Scientist: This site on Glucose-inhibited division protein B, from Thioalkalivibrio, mixes exposed aromatic rings with acidic and basic side chains. How does a nanobody cover the rings while accommodating the charges?

The target sequence is: MQLGEKIVLKGINAVWLGLAMTALLVACGGERVSPVTLEQLAASAPAFNGELVETEGVVNRFDDPEHYWLEDDAINRVAVKPGSAVRDHLGENLRVVGRFSYHPEEGRRIEIDAAATAALRASP

The starting nanobody is: QVQLQESGGGLVQAGGSLRLSCAASGSTISILDMGWYRQAPGKEREFVATILRDGFINYADSVKGRFTISRDNAKNTVYLQMNSLKPEDTAVYYCAVIRPRRRGSNDYRYYWGQGTQVTVSS

Predicted starting complex, target first:
């Protein structure tokens, strides 16, 4: 019997997406934290404007003026503020929690919640 | 291989306006860090404005409030709107793509267009 069925679960991305679905919900002052990827934030910035998010990426910087961002392997970027929250992690993959905003002239950025971010790093 | 072509330069009286365009080919500007720089005769090339791929915009102090950098991803073009022009703004203006030599590095490589002349007369 040829049912036309194939093993169609070529799920390299399925495992990756599955991890995203089990994303950690970190409560911050009773507000729910939305776990999101840099790809989602870059592709759908208006939808996340004003939300408390958790994301991750490699810390990068531009010197003049000082500007930091998180970047994934597909070069999706979201700026991070303040620089002091990430300065010691240049070139490292870092998980952060913060308030996401999108503005036509300021771009995509996260105002890092230092306490919530520190709590992530203190958790084993 | 990104290629950059500037246009929109010319002669203008002080107080006037010009809009420079930088049309890119060979890459999509939404994934590029880009800027405008200028070089007056006998001087070093100096920073004017940048627009990074995350949307961050920065200006040199000498042009803040007068110049506006922007991009149009559909036309693959970066613009520099220059208002309230002064004779001191006279220079060749260059569009650039800015790339770090290594990820996580502050050592940059610049890819330049051919430049467009802006002359501001008194």
């Amino acid at each position: 019997m040829q049912l036309g069925e194939k093993i169609v679960l070529k799920g390299i991305n399925a495992v990756w997406l599955g991890l995203a679905m089990t994303a950690l919900l970190v409560a911050c002052g009773g507000e729910r934290v939305s776990p999101v990827t840099l790809e989602q934030l870059a592709a759908s910035a208006p939808a996340f404007n004003g939300e408390l998010v958790e994301t991750e990426g490699v810390v990068n910087r531009f010197d003049d003026p000082e500007h930091y961002w998180l970047e994934d392997d597909a070069i999706n970027r979201v700026a991070v503020k303040p620089g002091s929250a990430v300065r010691d992690h240049l070139g490292e993959n870092l998980r952060v929690v913060g308030r996401f905003s999108y503005h036509p002239e300021e771009g995509r950025r996260i105002e890092i919640d230092a306490a919530a971010t520190a709590a992530l790093r203190a958790s084993p | 291989q990104v290629q950059l072509q500037e246009s929109g330069g010319g002669l203008v009286q002080a107080g006037g306006s010009l809009r420079l365009s930088c049309a890119a080919s060979g890459s999509t500007i939404s994934i590029l860090d880009m800027g405008w720089y200028r070089q007056a005769p006998g001087k070093e090339r100096e920073f004017v404005a940048t627009i990074l791929r995350d949307g961050f915009i920065n200006y040199a102090d000498s042009v803040k409030g007068r110049f506006t950098i922007s991009r149009d991803n559909a036309k693959n073009t970066v613009y520099l709107q220059m208002n309230s022009l002064k004779p001191e703004d006279t220079a060749v203006y260059y569009c650039a793509v800015i790339r770090p030599r290594r990820r996580g590095s502050n050592d940059y490589r610049y890819y330049w267009g051919q430049g467009t002349q802006v002359t501001v007369s008194s």

Colleague: We can follow that through mutants, each compared with the best design so far. The structures are computed, and every effect on binding is a model's judgment of the predicted interface, not a measurement. Numbering runs sequentially along each chain, without an antibody scheme.

Scientist: What does P100Q in CDR3 do?

Colleague: It ranks far better and is carried forward. Proline made no consistent contact. Glutamine hydrogen-bonds to the target's N60 and R61 backbone and lies against its F62, although binder R103 loses a salt bridge to target D73. The likely benefit is an amide that reaches polar groups along this strand, which proline's ring cannot do.

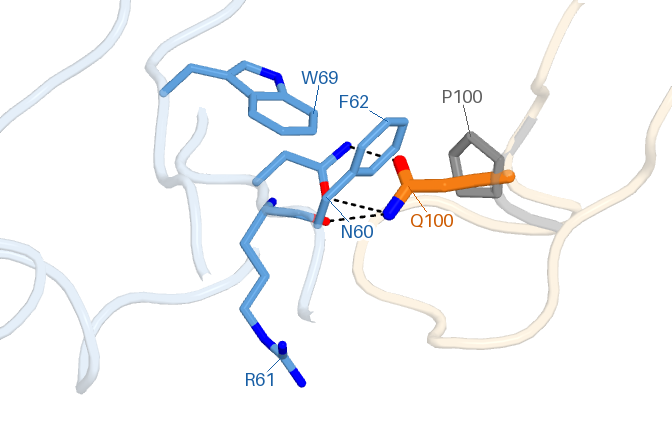
P100Q near target N60, R61, F62 and W69, with the old side chain gray, the new one orange and target residues blue. In every panel, a dashed line is a polar contact in that particular model; the description keeps to bonds found in a majority of the models.

Scientist: And D33W, in CDR1?

Colleague: Predicted binding is greatly reduced. Aspartate touches target F62 and forms a salt bridge with target R77. With tryptophan, the model finds no reliable placement for the nanobody, so the cause is uncertain. Lost charge pairing and added bulk are both plausible.

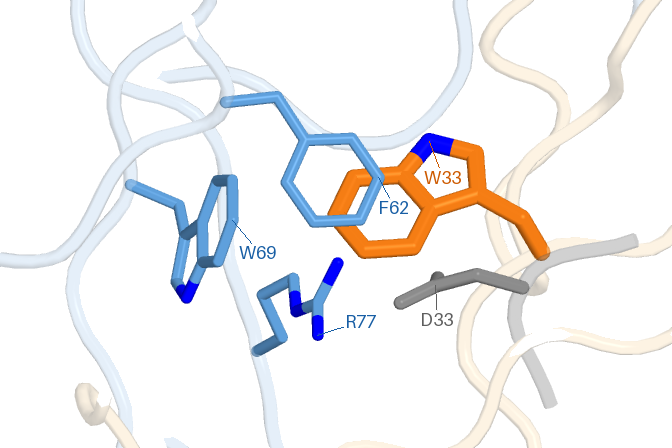
D33W overlaid on the earlier design's pose, with target F62, W69 and R77.

Scientist: How does N106K in CDR3 fare?

Colleague: It ranks about the same, so asparagine stays. Both residues rest against target D63, and lysine trades a hydrogen bond to it for a salt bridge. The exchange may be even because pairing charges means stripping water from them.

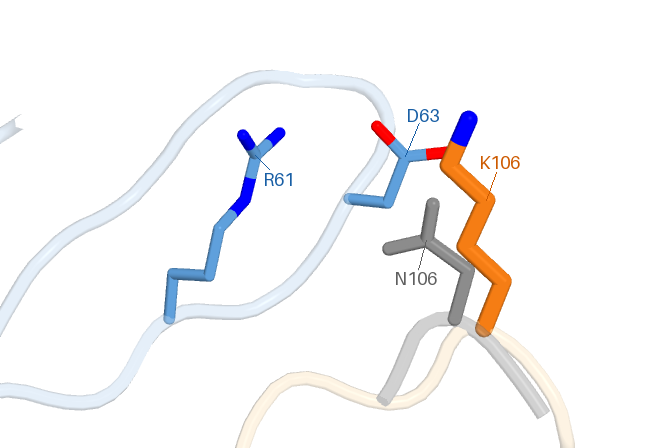
N106K with target R61 and D63.

Scientist: What about reversing a charge in CDR2, with R53E?

Colleague: Predicted binding is essentially unchanged, and arginine remains. It sits against target R77, positive beside positive. Glutamate removes that pairing and forms a salt bridge with target R108, but loses the backbone hydrogen bond to that residue. Those effects may cancel.

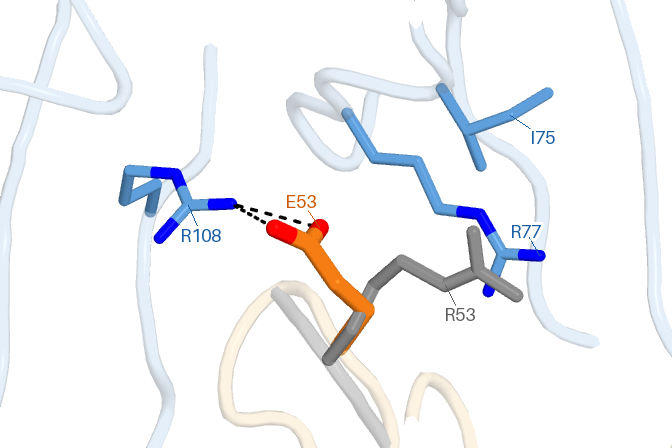
R53E with target I75, R77 and R108.

Scientist: And R53T at the same position?

Colleague: That mutant is predicted to bind better and becomes the best design so far. Threonine keeps both the contact with target R77 and the backbone hydrogen bond to target R108. It probably helps by removing the repulsion while preserving the bond that glutamate gave up.

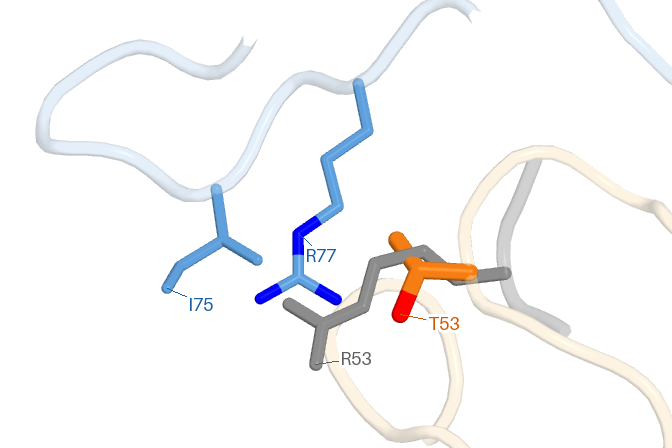
R53T with target I75 and R77.

Scientist: What happens with F56I, also in CDR2?

Colleague: It ranks far worse. Phenylalanine lies against target P65 and H67, whereas isoleucine ends up by target R77, V78 and A79 as the nanobody shifts. Binder L52 also loses H67. A flat ring seems to fit the proline and histidine in a way that a branched chain cannot.

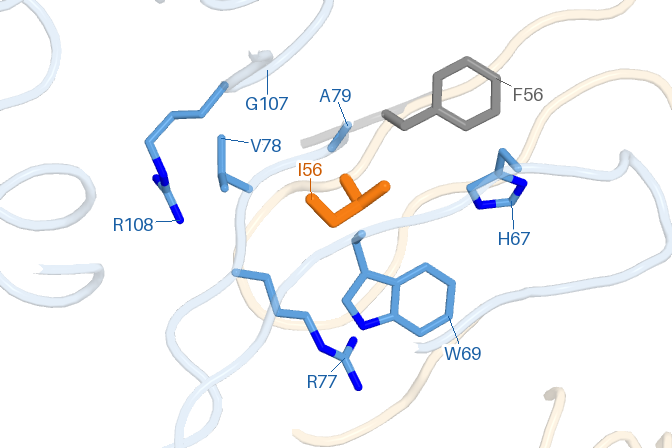
F56I with target H67, W69, R77, V78, A79, G107 and R108.

Scientist: How about D54E in that loop?

Colleague: Predicted binding is sharply reduced. Aspartate hydrogen-bonds to target H67, touches R77, and pairs its backbone with that of target R108. Glutamate gains a salt bridge to R108, but both hydrogen bonds go and the nanobody moves. The charge is the same, so the extra carbon probably spoils the geometry.

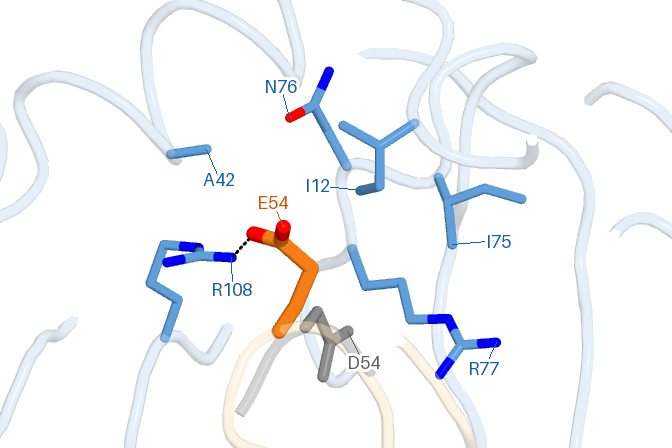
D54E with the old binder overlaid on the new pose, showing target I12, A42, I75, N76, R77 and R108.

Scientist: What does T53S do in CDR2?

Colleague: It ranks about level, and threonine is retained. Serine hydrogen-bonds to target R77 where threonine nestled against it, and the backbone bond to target R108 survives. Either small, neutral side chain seems to suit this spot.

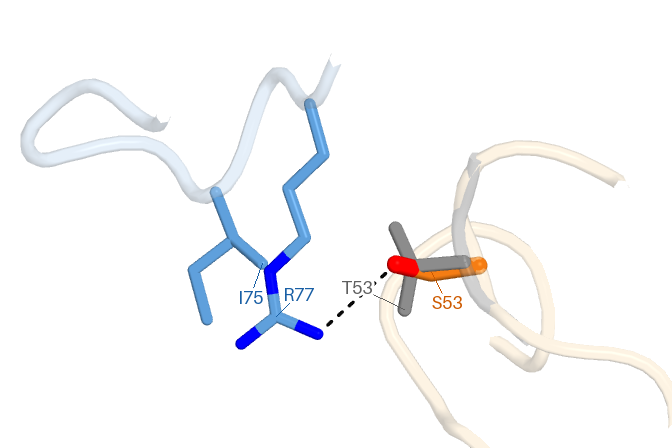
T53S with target I75 and R77.

Scientist: What about I31L+F56K, across CDR1 and CDR2?

Colleague: The pair is predicted to bind far worse. Isoleucine touched target I75, and phenylalanine covered target P65 and H67. The mutant has no dependable modelled pose, so its contacts are unknown. Losing the ring is a reasonable suspect given F56I, but the two mutations cannot be separated.

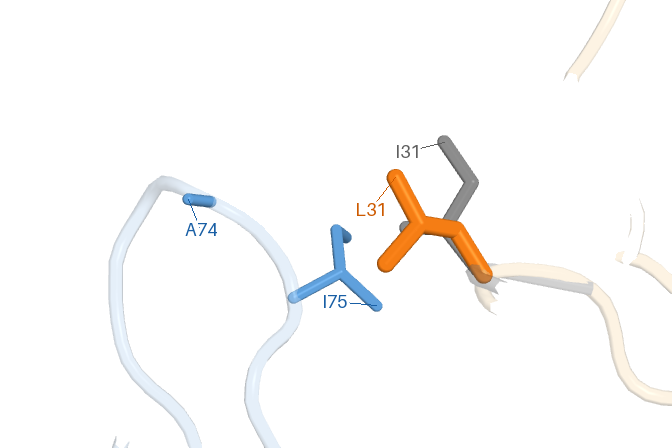
I31L overlaid on the earlier design's pose, with target A74 and I75.

Scientist: And D54G in CDR2?

Colleague: It ranks far worse. Glycine keeps a backbone hydrogen bond to target R108, but has no side chain for target H67 or R77, and the nanobody settles differently. Together with D54E, this suggests that the site needs a carboxylate at aspartate's particular reach.

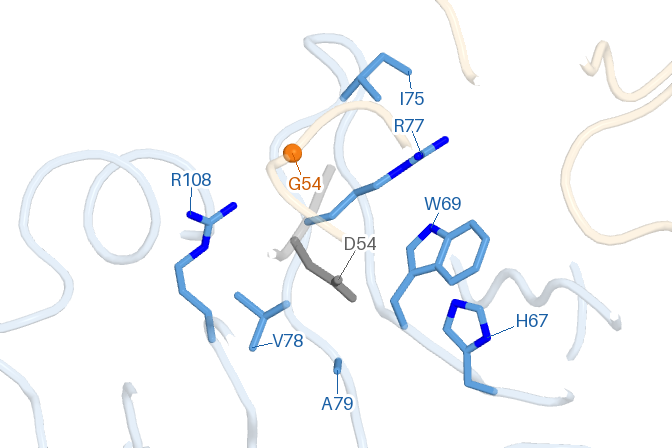
D54G with target H67, W69, I75, R77, V78, A79 and R108.

Scientist: How does F56V compare in that loop?

Colleague: Predicted binding is reduced. Valine still touches target H67 and picks up target R109, but lets go of P65, while binder L52 loses target F62. Again, a branched chain appears unable to replace the ring. The contacts don't clearly explain why valine costs less than isoleucine.

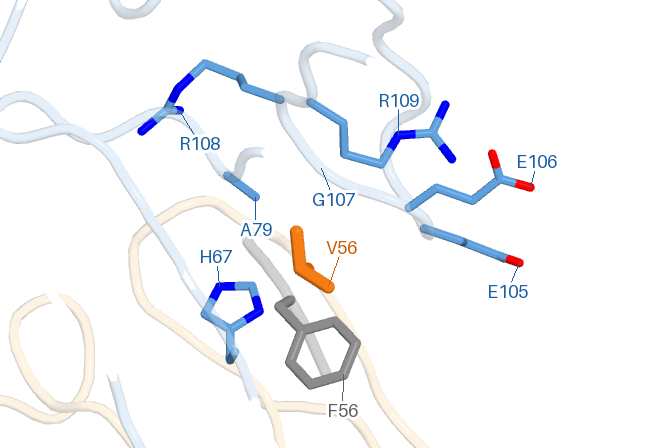
F56V with target H67, A79, E105, E106, G107, R108 and R109.

Scientist: What comes of I57Q+Y108F, in CDR2 and CDR3?

Colleague: This mutant ranks better, and both mutations are carried forward. Glutamine keeps isoleucine's backbone pairing with target E105, leans against that residue, and adds a hydrogen bond to the backbone of target P104. Phenylalanine stays on target F62 but gives up tyrosine's contact with target D63, including a hydrogen bond to its backbone. The glutamine's added grip may explain the gain, though neither mutation is tested alone.

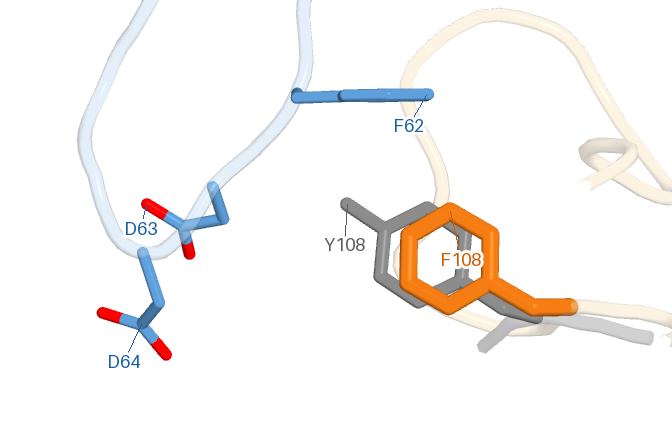
Y108F with target F62, D63 and D64.

Scientist: And F56Y+G104D, in the same two loops?

Colleague: Together they are predicted to bind worse. Tyrosine keeps target H67 but loses P65, while aspartate preserves glycine's backbone hydrogen bond to target N60. The lost proline contact echoes the other replacements at binder position 56, but the added charge or glycine's lost flexibility could also matter.

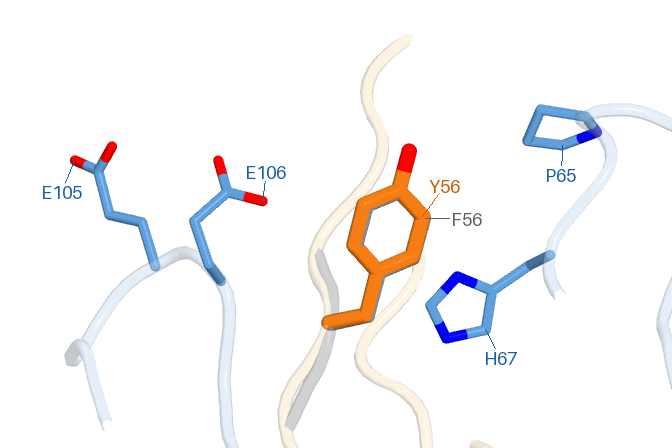
F56Y with target P65, H67, E105 and E106.

Scientist: What about Q57N in CDR2?

Colleague: It ranks far worse. Glutamine's hydrogen bonds to the backbones of target P104 and E105 disappear, asparagine only grazes E105, and the nanobody shifts. The shorter amide probably cannot reach. Length may matter beyond that, since the earlier isoleucine held the backbone pairing without any amide.

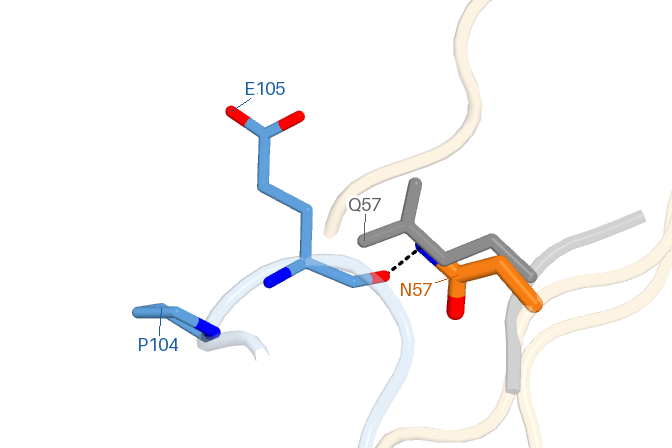
Q57N with target P104 and E105.

Scientist: How does D54E+G55F fare in CDR2?

Colleague: Predicted binding is greatly reduced, and the nanobody is displaced. Glutamate again trades the hydrogen bonds to target H67 and R108 for a salt bridge with R108. Glycine skimmed the target from P104 to G107, and phenylalanine finds no lasting contact. D54E alone already ranks far worse, so this says little about G55F.

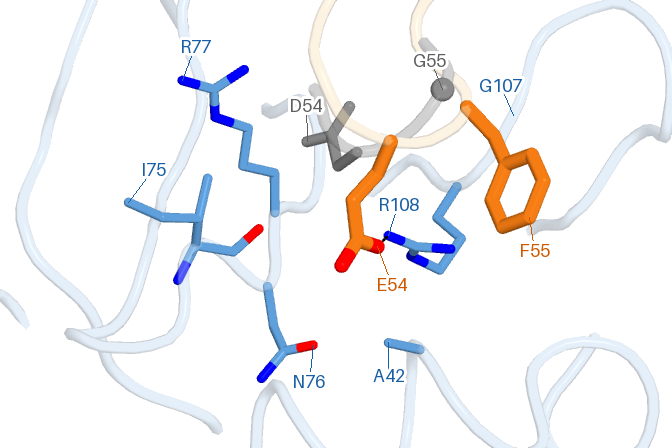
D54E+G55F with the old binder overlaid on the new pose, showing target A42, I75, N76, R77, G107 and R108.

Scientist: What does N58I do in that loop?

Colleague: Predicted binding is about unchanged, so asparagine is kept. Both side chains touch target P65. Binder F56 gains contact with target E106, and binder R103 with target L90 and G91, without evident benefit. This position seems to accept a polar or a nonpolar residue.

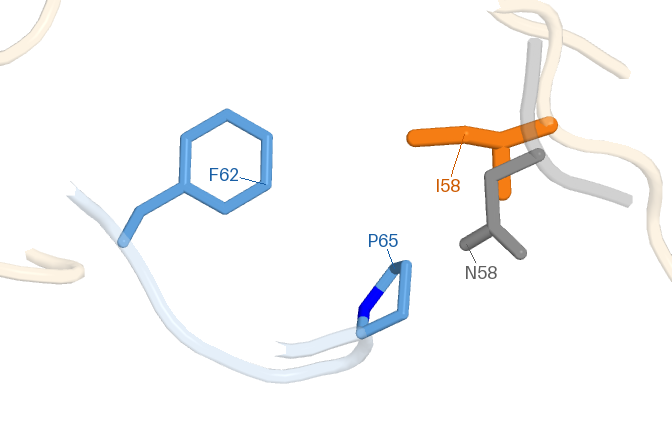
N58I with target F62 and P65.

Scientist: And L52I, also in CDR2?

Colleague: It ranks worse. Leucine spans target F62 and H67. Isoleucine keeps F62 but exchanges H67 for W69, and binder D33 loses its contact with F62. The two residues are isomers, so branching nearer the backbone probably disturbs the fit.

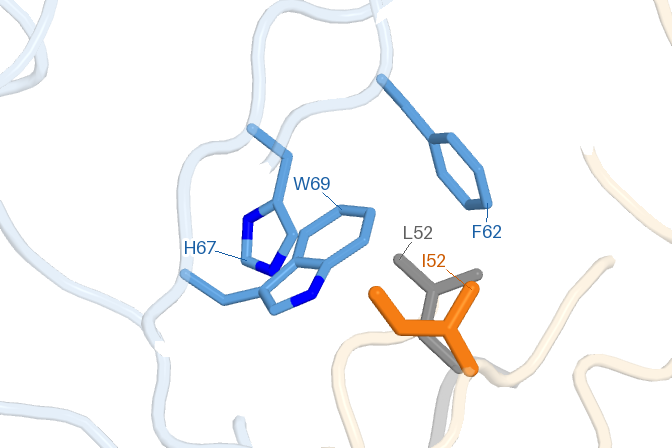
L52I with target F62, H67 and W69.

Scientist: Which design comes out best overall?

Colleague: The one carrying R53T+I57Q+P100Q+Y108F. It ranks far better than the start, and its predicted interface is confident.

Its sequence is: QVQLQESGGGLVQAGGSLRLSCAASGSTISILDMGWYRQAPGKEREFVATILTDGFQNYADSVKGRFTISRDNAKNTVYLQMNSLKPEDTAVYYCAVIRQRRRGSNDFRYYWGQGTQVTVSS

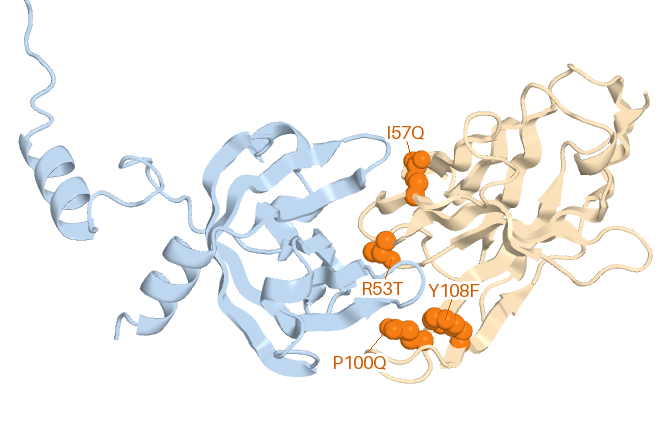
The whole final complex, with the target pale blue, the binder pale orange and side chains that differ from the start as orange spheres.

Scientist: So what does this target want from a binder?

Colleague: The predictions favor close-fitting nonpolar cover for the target's F62, P65 and H67, supplied by the binder's L52, F56 and F108. Around that, they favor polar groups of the right length: binder Q100 reaching target N60 and R61, binder D54 bonding to target H67 and the R108 backbone, and binder Q57 meeting the backbone of target P104 and E105. Beside target R77, they favor keeping binder D33 and placing a small, neutral threonine or serine at binder position 53. Binder positions 58 and 106 tolerate the alternatives tried.

They disfavor tryptophan at binder position 33, branched replacements for the ring at 56, isoleucine at 52, a longer or missing side chain at 54, and a shorter amide at 57. No mutant with a new salt bridge ranks better, so on this surface the predictions favor shape and well-placed hydrogen bonds over extra charge pairs.